Antibody mutations against phage tail protein X

The starting design is an antibody Fv set against phage tail protein X from Fusobacterium, possibly just one domain of it.

Target sequence: MADKKYTTILGDTWDSIAYKIYGDSKAYNTLLELNQEYIDVIVFDAGKIINYKEENTTYEADVPPWRR

Starting design: VH: QVQLKESGPGLVAPSQSLSITCTVSGFSLTKYSVHWVRQPPGKGLEWLGVIFSKGKKKYNSALMSRLSINRDNSKSQVFLKLNSLQTDDTAIYYCARGLSSSIFNAGYWGQGTLVTVSA VL: DIQMTQSPASLSASVGETVTITCRASENVLFQLAWYQHKQGKSPQLLVYNADDLEEGVPSRFSGSGSGTQFSLKINSLQPEDFGSYYCQHTFSGRSTFGGGTKLEIK

The predicted pose of the binder on its target:
């Protein structure tokens, strides 16, 4: 399963990121497992890279408009 | 089959250090978190700390000056060390494995080992 | 640290009754709340995690609910094997605190 990347924006939280990626604010445990270096972060700065699994997502980074 | 077993000293004098070994089988320490929990006699559960699959550690803030968790992945062992023992460190000590679906939640437990701190 | 206030401290109930145990966190823990059962002489057993996700093998008469700072464990139609102690636990930000526990005794 290929890893995908999400770049944080200022004020992101684990539940807001989970909602953006999976459509489910409760799904952040999966993200934490892949991104253990950020386990202590409550509120993110912009520009942090969050790895996530490609499947079961509502977010697609770098997808050209004609492929949506 | 997932198994965890704690091995500790039984009886330890105050001011000494406690060392407990959690020996695991049926899973890799590089894939699952291991938590430590204790229960003093007649009291509730107390979380001590965790070592996550990638090696990051978190400790109970009240104990972190005296507590360390280490592991040897090749021997399938996790170690708990608690320094400067007091009698109120008497407890049953457990190690437990996290879930595949949640590294924070302990789904498989050892049987526990009683440690008594007494002069 | 985040404190967990669990109530009641003890509870007596009959087989077949429905009971609810509550847990309050001093700060928002999102959904990072678990429930454990602990019977004397045995190891703790995970019942619920992520506030309302039932652990595999746990009977469906157990259910969790809540988010943020207020959480409940409900046990429908109590069975003899359900008597023992129950603990909530937050797991927010990689650290954890257990609640004080609820002893559930047969009436």
């Amino acid at each position: 399963m290929a890893d995908k990347k999400y770049t944080t924006i200022l004020g992101d939280t684990w539940d807001s990121i989970a909602y953006k990626i999976y459509g489910d604010s409760k799904a952040y445990n999966t993200l934490l497992e892949l991104n253990q270096e950020y386990i202590d972060v409550i509120v993110f700065d912009a520009g942090k890279i969050i790895n996530y699994k490609e499947e079961n997502t509502t977010y697609e980074a770098d997808v050209p408009p004609w492929r949506r | 089959q997932v198994q965890l077993k704690e091995s500790g000293p039984g009886l330890v004098a105050p001011s000494q250090s406690l060392s407990i070994t959690c020996t695991v089988s049926g899973f890799s320490l590089t894939k699952y978190s291991v938590h430590w929990v204790r229960q003093p006699p007649g009291k509730g559960l107390e979380w001590l700390g965790v070592i996550f699959s990638k090696g990051k550690k978190k400790y109970n803030s009240a104990l972190m000056s005296r507590l360390s968790i280490n592991r040897d992945n090749s021997k399938s062992q996790v170690f708990l060390k608690l320094n400067s023992l007091q009698t109120d460190d008497t407890a049953i000590y457990y190690c437990a494995r996290g879930l595949s679906s949640s590294i924070f939640n302990a789904g498989y437990w050892g049987q526990g080992t009683l440690v008594t701190v007494s002069a | 640290d985040i404190q967990m206030t669990q109530s009641p401290a003890s509870l007596s109930a009959s087989v077949g009754e429905t009971v609810t145990i509550t847990c309050r966190a001093s700060e928002n823990v999102l959904f990072q709340l678990a429930w454990y059962q602990h019977k004397q002489g045995k190891s703790p057993q995970l019942l619920v995690y992520n506030a309302d996700d039932l652990e595999e093998g746990v009977p469906s008469r157990f259910s969790g609910s809540g988010s943020g700072t207020q959480f409940s464990l409900k046990i429908n139609s109590l069975q003899p094997e359900d008597f023992g102690s129950y603990y909530c636990q937050h797991t927010f930000s990689g650290r954890s605190t257990f609640g004080g526990g609820t002893k559930l005794e047969i009436k």

Binder residues carry H: (heavy chain) or L: (light chain), target residues have no prefix, and numbering is sequential along each chain. Structures and outcomes alike are computer predictions, with nothing measured.

The heavy chain covers the target from L32 to D40. H:F52, H:I103 and H:F104 supply nonpolar contact, H:S53 and H:K54 hydrogen-bond to Q36, and H:K56 and H:K58 form salt bridges with D40. On the light chain, L:L30, L:F31 and L:Q32 gather around Y28, L:N50 reaches K26 and N29, and L:D52 and L:D53 pair with K26. Each mutant is made from, and compared with, the incumbent, the best design so far.

1. If H:F104I were made, would you expect a stronger or weaker binder? Prediction: weaker. In CDR-H3, the phenylalanine rests against the hydrophobic L32 and I39. With isoleucine, no reliable pose emerges, so new contacts cannot be described. The smaller, branched side chain may cover this patch less well than a ring.

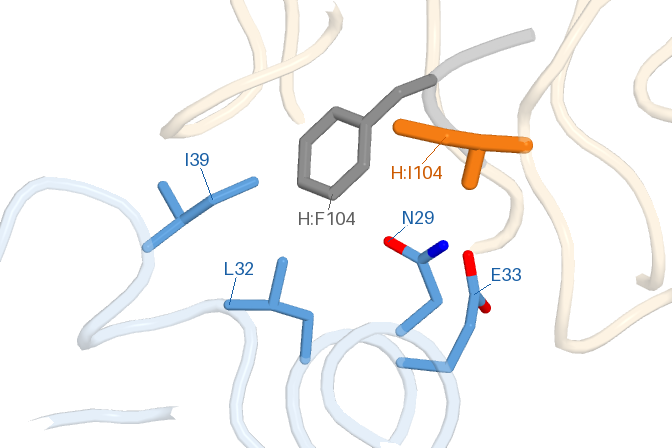
H:F104I near N29, L32, E33 and I39, with the old side chain gray, the new one orange and target residues blue. In every panel, a dashed line is a polar contact in that particular model; the description keeps to bonds found in a majority of the models.

2. Would the L:N50Q mutant bind more weakly than the incumbent, or more strongly? Prediction: more strongly, most likely. In CDR-L2, asparagine makes a backbone hydrogen bond with K26 and also bonds to N29. Glutamine keeps these, lies against K26 and adds a bond to its backbone, probably because its amide reaches farther. Elsewhere, H:K54 gains a hydrogen bond to the L34 backbone, H:S102 gains one to N29, and L:F31 settles against Y28. L:N50Q is carried forward.

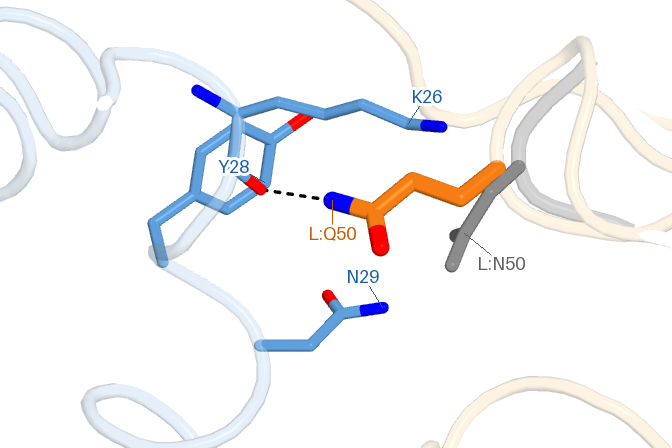
L:N50Q near K26, Y28 and N29.

3. How would you rate L:D53G as a change to binding? Prediction: harmful, most likely. This CDR-L2 aspartate forms a salt bridge with K26, whereas glycine makes no lasting contact. The new H:K54 and H:S102 bonds also disappear. K26 appears to benefit from this negative charge even with L:D52 nearby.

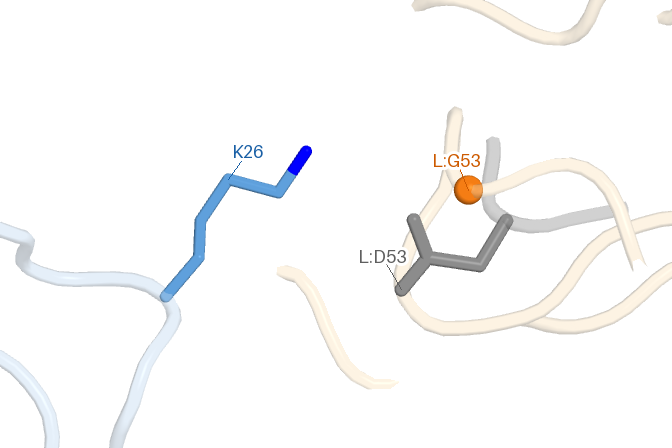
L:D53G near K26.

4. With L:L30F, would you expect a stronger or weaker binder? Prediction: weaker. The CDR-L1 leucine touches D15 and Y28. Phenylalanine keeps only D15, and the pose shifts. H:S101 and H:I103 gain backbone hydrogen bonds with N29, but H:S102 loses its bond there, H:I103 leaves Q36, and L:F31 loses its backbone bond with Y28. The ring may be an awkward fit.

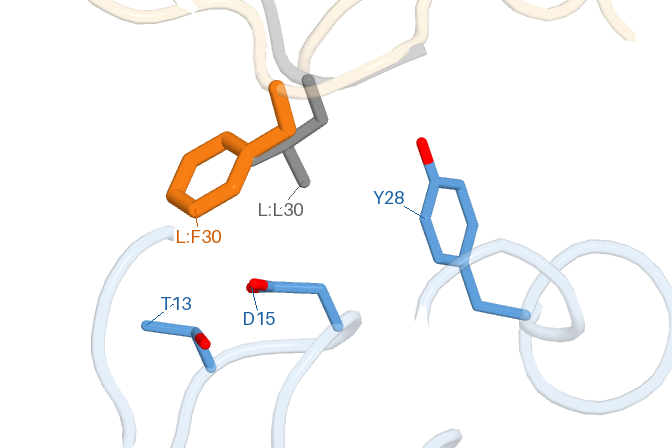
L:L30F near T13, D15 and Y28.

5. Would L:Q32S bind more weakly than the incumbent, or more strongly? Prediction: much more strongly. In the incumbent, this CDR-L1 glutamine leans on Y28 and hydrogen-bonds to it. Serine gives up the packing but bonds to Y28 through both side chain and backbone. L:Q50 now touches and hydrogen-bonds to Y28, and L:F31 reaches S25, although the H:K54 bond to L34 goes. A small polar residue seems to let the light chain close around the tyrosine. L:Q32S joins L:N50Q in the incumbent.

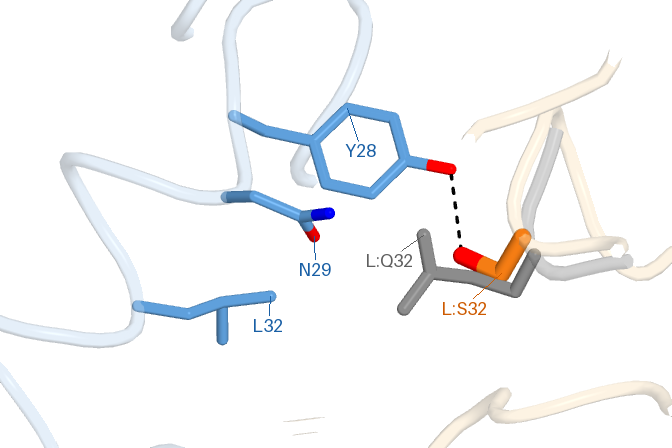
L:Q32S near Y28, N29 and L32.

6. How does L:G94S rate as a change to binding? Prediction: probably harmful. The CDR-L3 glycine only grazes I39. Serine sits against I39 and adds a hydrogen bond to D40, so the contacts do not explain the decline. The loop may need glycine's backbone freedom.

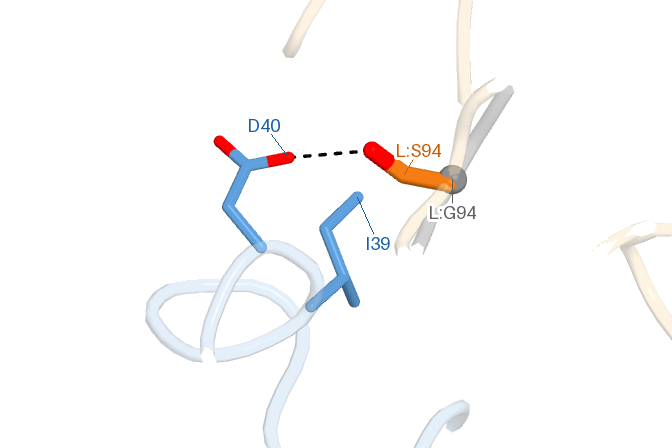
L:G94S near I39 and D40.

7. If L:Q50A were made, would the binder be stronger or weaker? Prediction: much weaker. Glutamine now lies against K26 and Y28 and hydrogen-bonds to these and to N29. Alanine retains only its backbone bond with K26. Together with mutant 2, this suggests that the position needs both a polar tip and the length to place it.

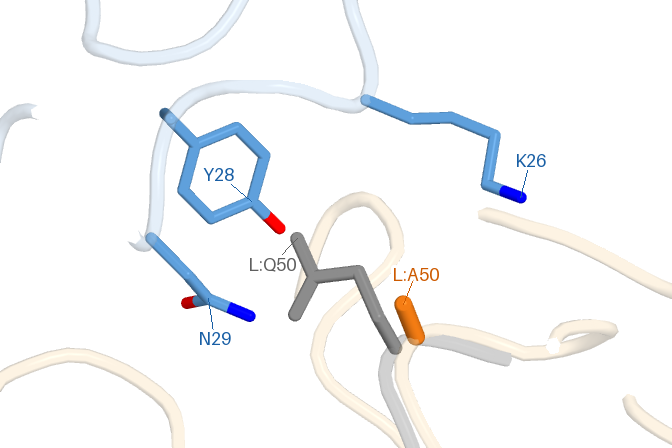
L:Q50A near K26, Y28 and N29.

8. Would L:F31I bind more weakly than the incumbent, or more strongly? Prediction: far more weakly. The CDR-L1 phenylalanine spans S25, K26 and Y28, while its backbone bonds to Y28. Isoleucine keeps all this except S25, but L:Q50 loses its packing and its own backbone bond with K26, and H:S102 lets go of N29. The ring may help hold neighbouring contacts in place.

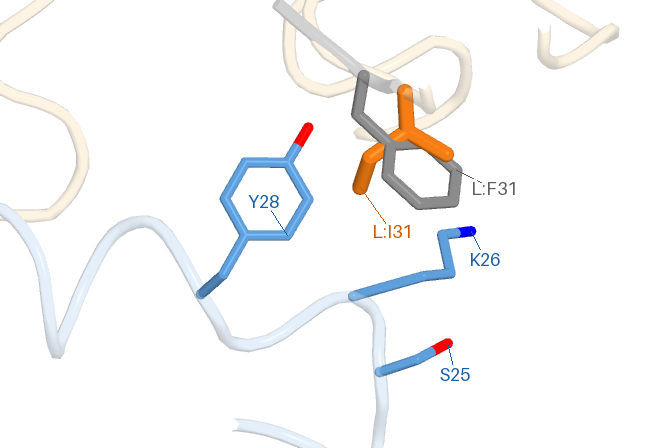
L:F31I near S25, K26 and Y28.

9. How would you rate L:F31M? Prediction: harmful to binding, most likely. Methionine keeps the K26 contact and the backbone bond with Y28, but no longer lies against S25 or Y28. H:F104 gains contact with N29. A flexible chain seems an incomplete substitute for a flat ring.

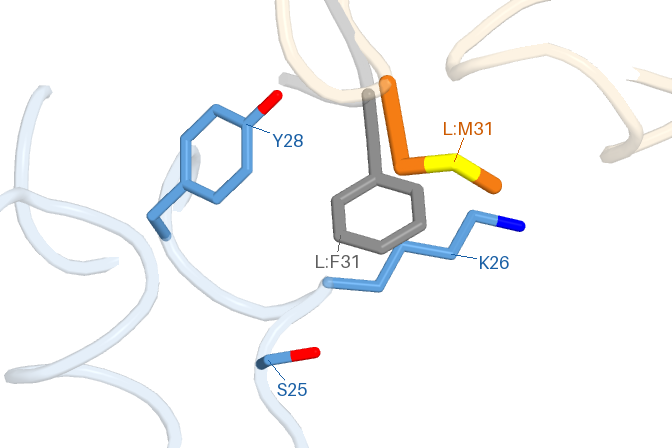
L:F31M near S25, K26 and Y28.

10. With L:F31L, would you expect a stronger or weaker binder? Prediction: much weaker. Leucine keeps the same contacts as methionine, and H:F104 again meets N29. However, L:Q50 loses its backbone bond with K26 and its packing against Y28, and a bond that the incumbent makes from L:S93 to the D40 backbone disappears. None of these replacements reaches S25, and the branched ones, which also disturb L:Q50, fare worst. Hydrophobicity alone appears insufficient.

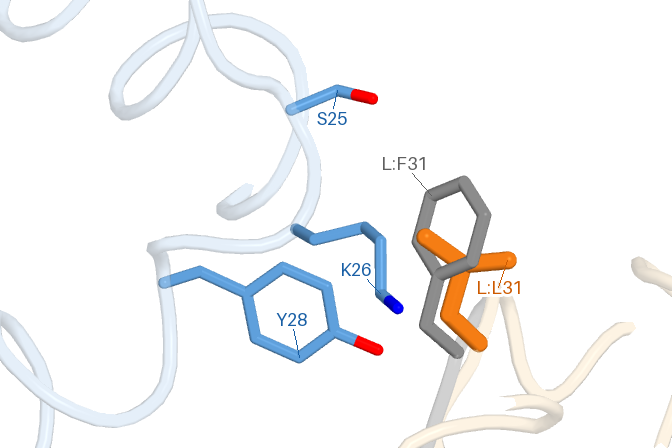
L:F31L near S25, K26 and Y28.

11. Now that L:S32 is present, would L:L30F bind more weakly than the incumbent, or more strongly? Prediction: more weakly, most likely. This time phenylalanine touches both D15 and Y28, as leucine does, but the L:S93 bond to D40 is lost. The local contacts offer no explanation, though the ring may subtly alter how the light chain sits.

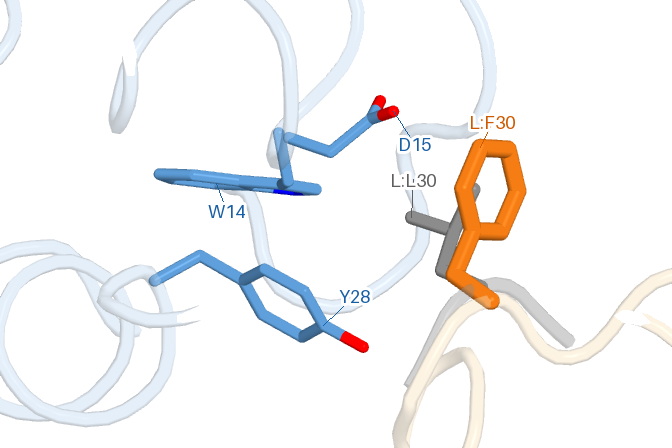
L:L30F near W14, D15 and Y28.

12. How does L:S32T rate as a change to binding? Prediction: very harmful. Threonine presses against Y28 without serine's hydrogen bonds. L:L30 also loses Y28, H:S102 loses N29, and H:I103 loses Q36. The hydroxyl is still there, so the added methyl probably crowds a tight site, consistent with serine also outperforming the larger glutamine.

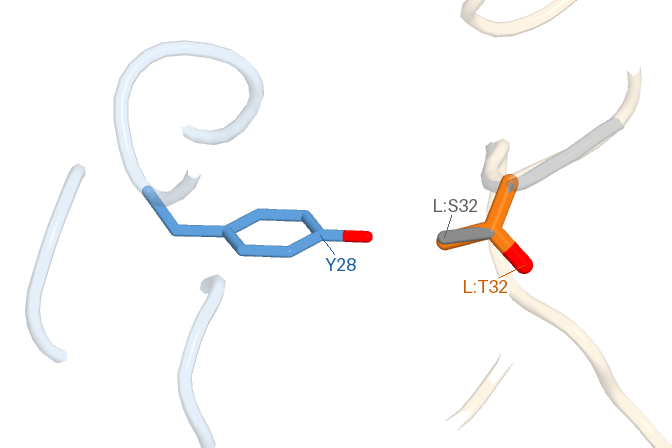
L:S32T near Y28, with the old binder laid onto the new pose.

13. If L:L30I were made, would the binder be stronger or weaker? Prediction: weaker. Isoleucine stays against D15 but gives up leucine's contact with Y28. It is the same size as leucine but branches nearer the backbone, so this result and those for phenylalanine suggest that shape matters here.

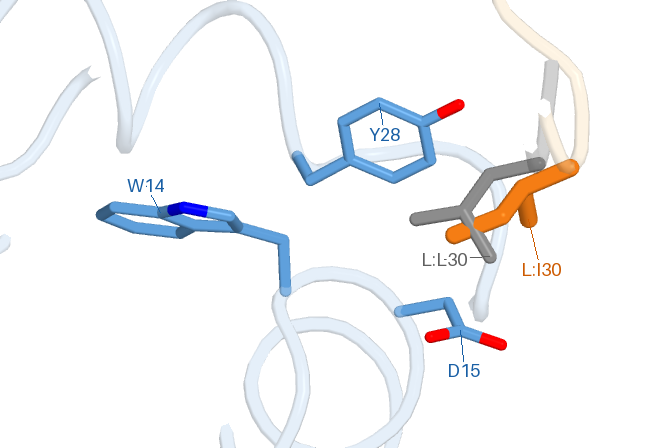
L:L30I near W14, D15 and Y28.

14. Would H:I103F bind more weakly than the incumbent, or more strongly? Prediction: probably neither; roughly equal. The CDR-H3 isoleucine rests on E33 and Q36, and phenylalanine extends this to L32 and I39. There seems to be room for a ring, but the added contact brings no clear benefit, perhaps because H:F104 already covers those residues. The incumbent keeps isoleucine.

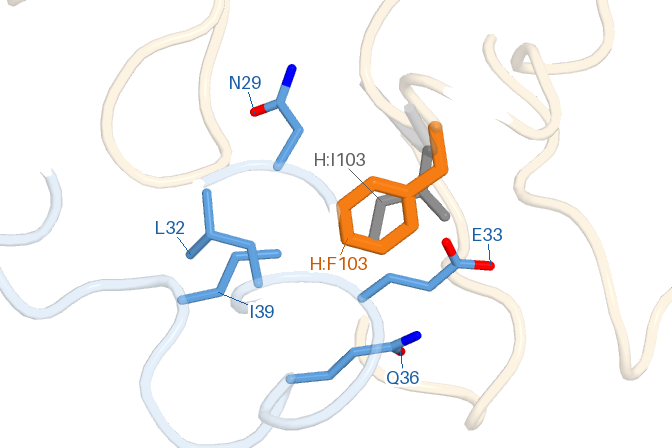
H:I103F near L32, E33, Q36 and I39.

15. How would you rate L:G94Y? Prediction: harmful to binding, most likely. Despite its bulk, tyrosine only brushes I39, as glycine does. H:K56 gains a hydrogen bond to the Q36 backbone and H:K58 meets I39, so again the contacts do not account for the result. With small and large replacements both falling behind, a backbone preference for glycine is plausible.

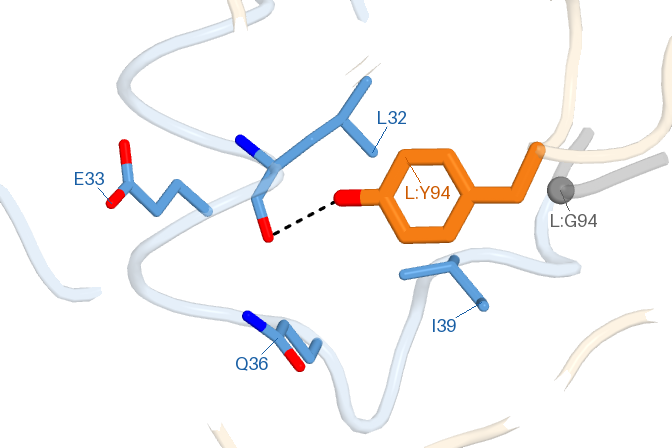
L:G94Y near L32, E33, Q36 and I39.

The best design overall is L:Q32S+L:N50Q. It is predicted to bind far better than the start, with moderate confidence in the modelled interface.

Final design: VH: QVQLKESGPGLVAPSQSLSITCTVSGFSLTKYSVHWVRQPPGKGLEWLGVIFSKGKKKYNSALMSRLSINRDNSKSQVFLKLNSLQTDDTAIYYCARGLSSSIFNAGYWGQGTLVTVSA VL: DIQMTQSPASLSASVGETVTITCRASENVLFSLAWYQHKQGKSPQLLVYQADDLEEGVPSRFSGSGSGTQFSLKINSLQPEDFGSYYCQHTFSGRSTFGGGTKLEIK

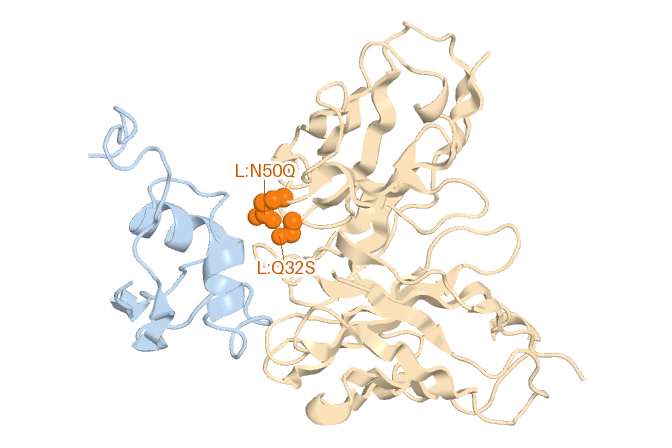
The whole final complex, with the target pale blue, the binder pale orange and the side chains that differ from the start as orange spheres.

What does this target want from a binder? The predictions favor a close fit around K26, Y28 and N29: a long amide at L:50, a small hydroxyl at L:32, an aromatic ring at L:31, leucine at L:30 and a negative charge at L:53. Over L32 and I39 they favor phenylalanine at H:104, while H:103 accepts isoleucine or phenylalanine. Salt bridges from H:K56 and H:K58 to D40 and from L:D52 to K26 persist in the final design, though those positions are untested. The predictions argue against shortening L:50, enlarging L:32, swapping the rings at L:31 or H:104 for aliphatic chains, or replacing L:G94. Added contacts alone do not guarantee better predicted binding.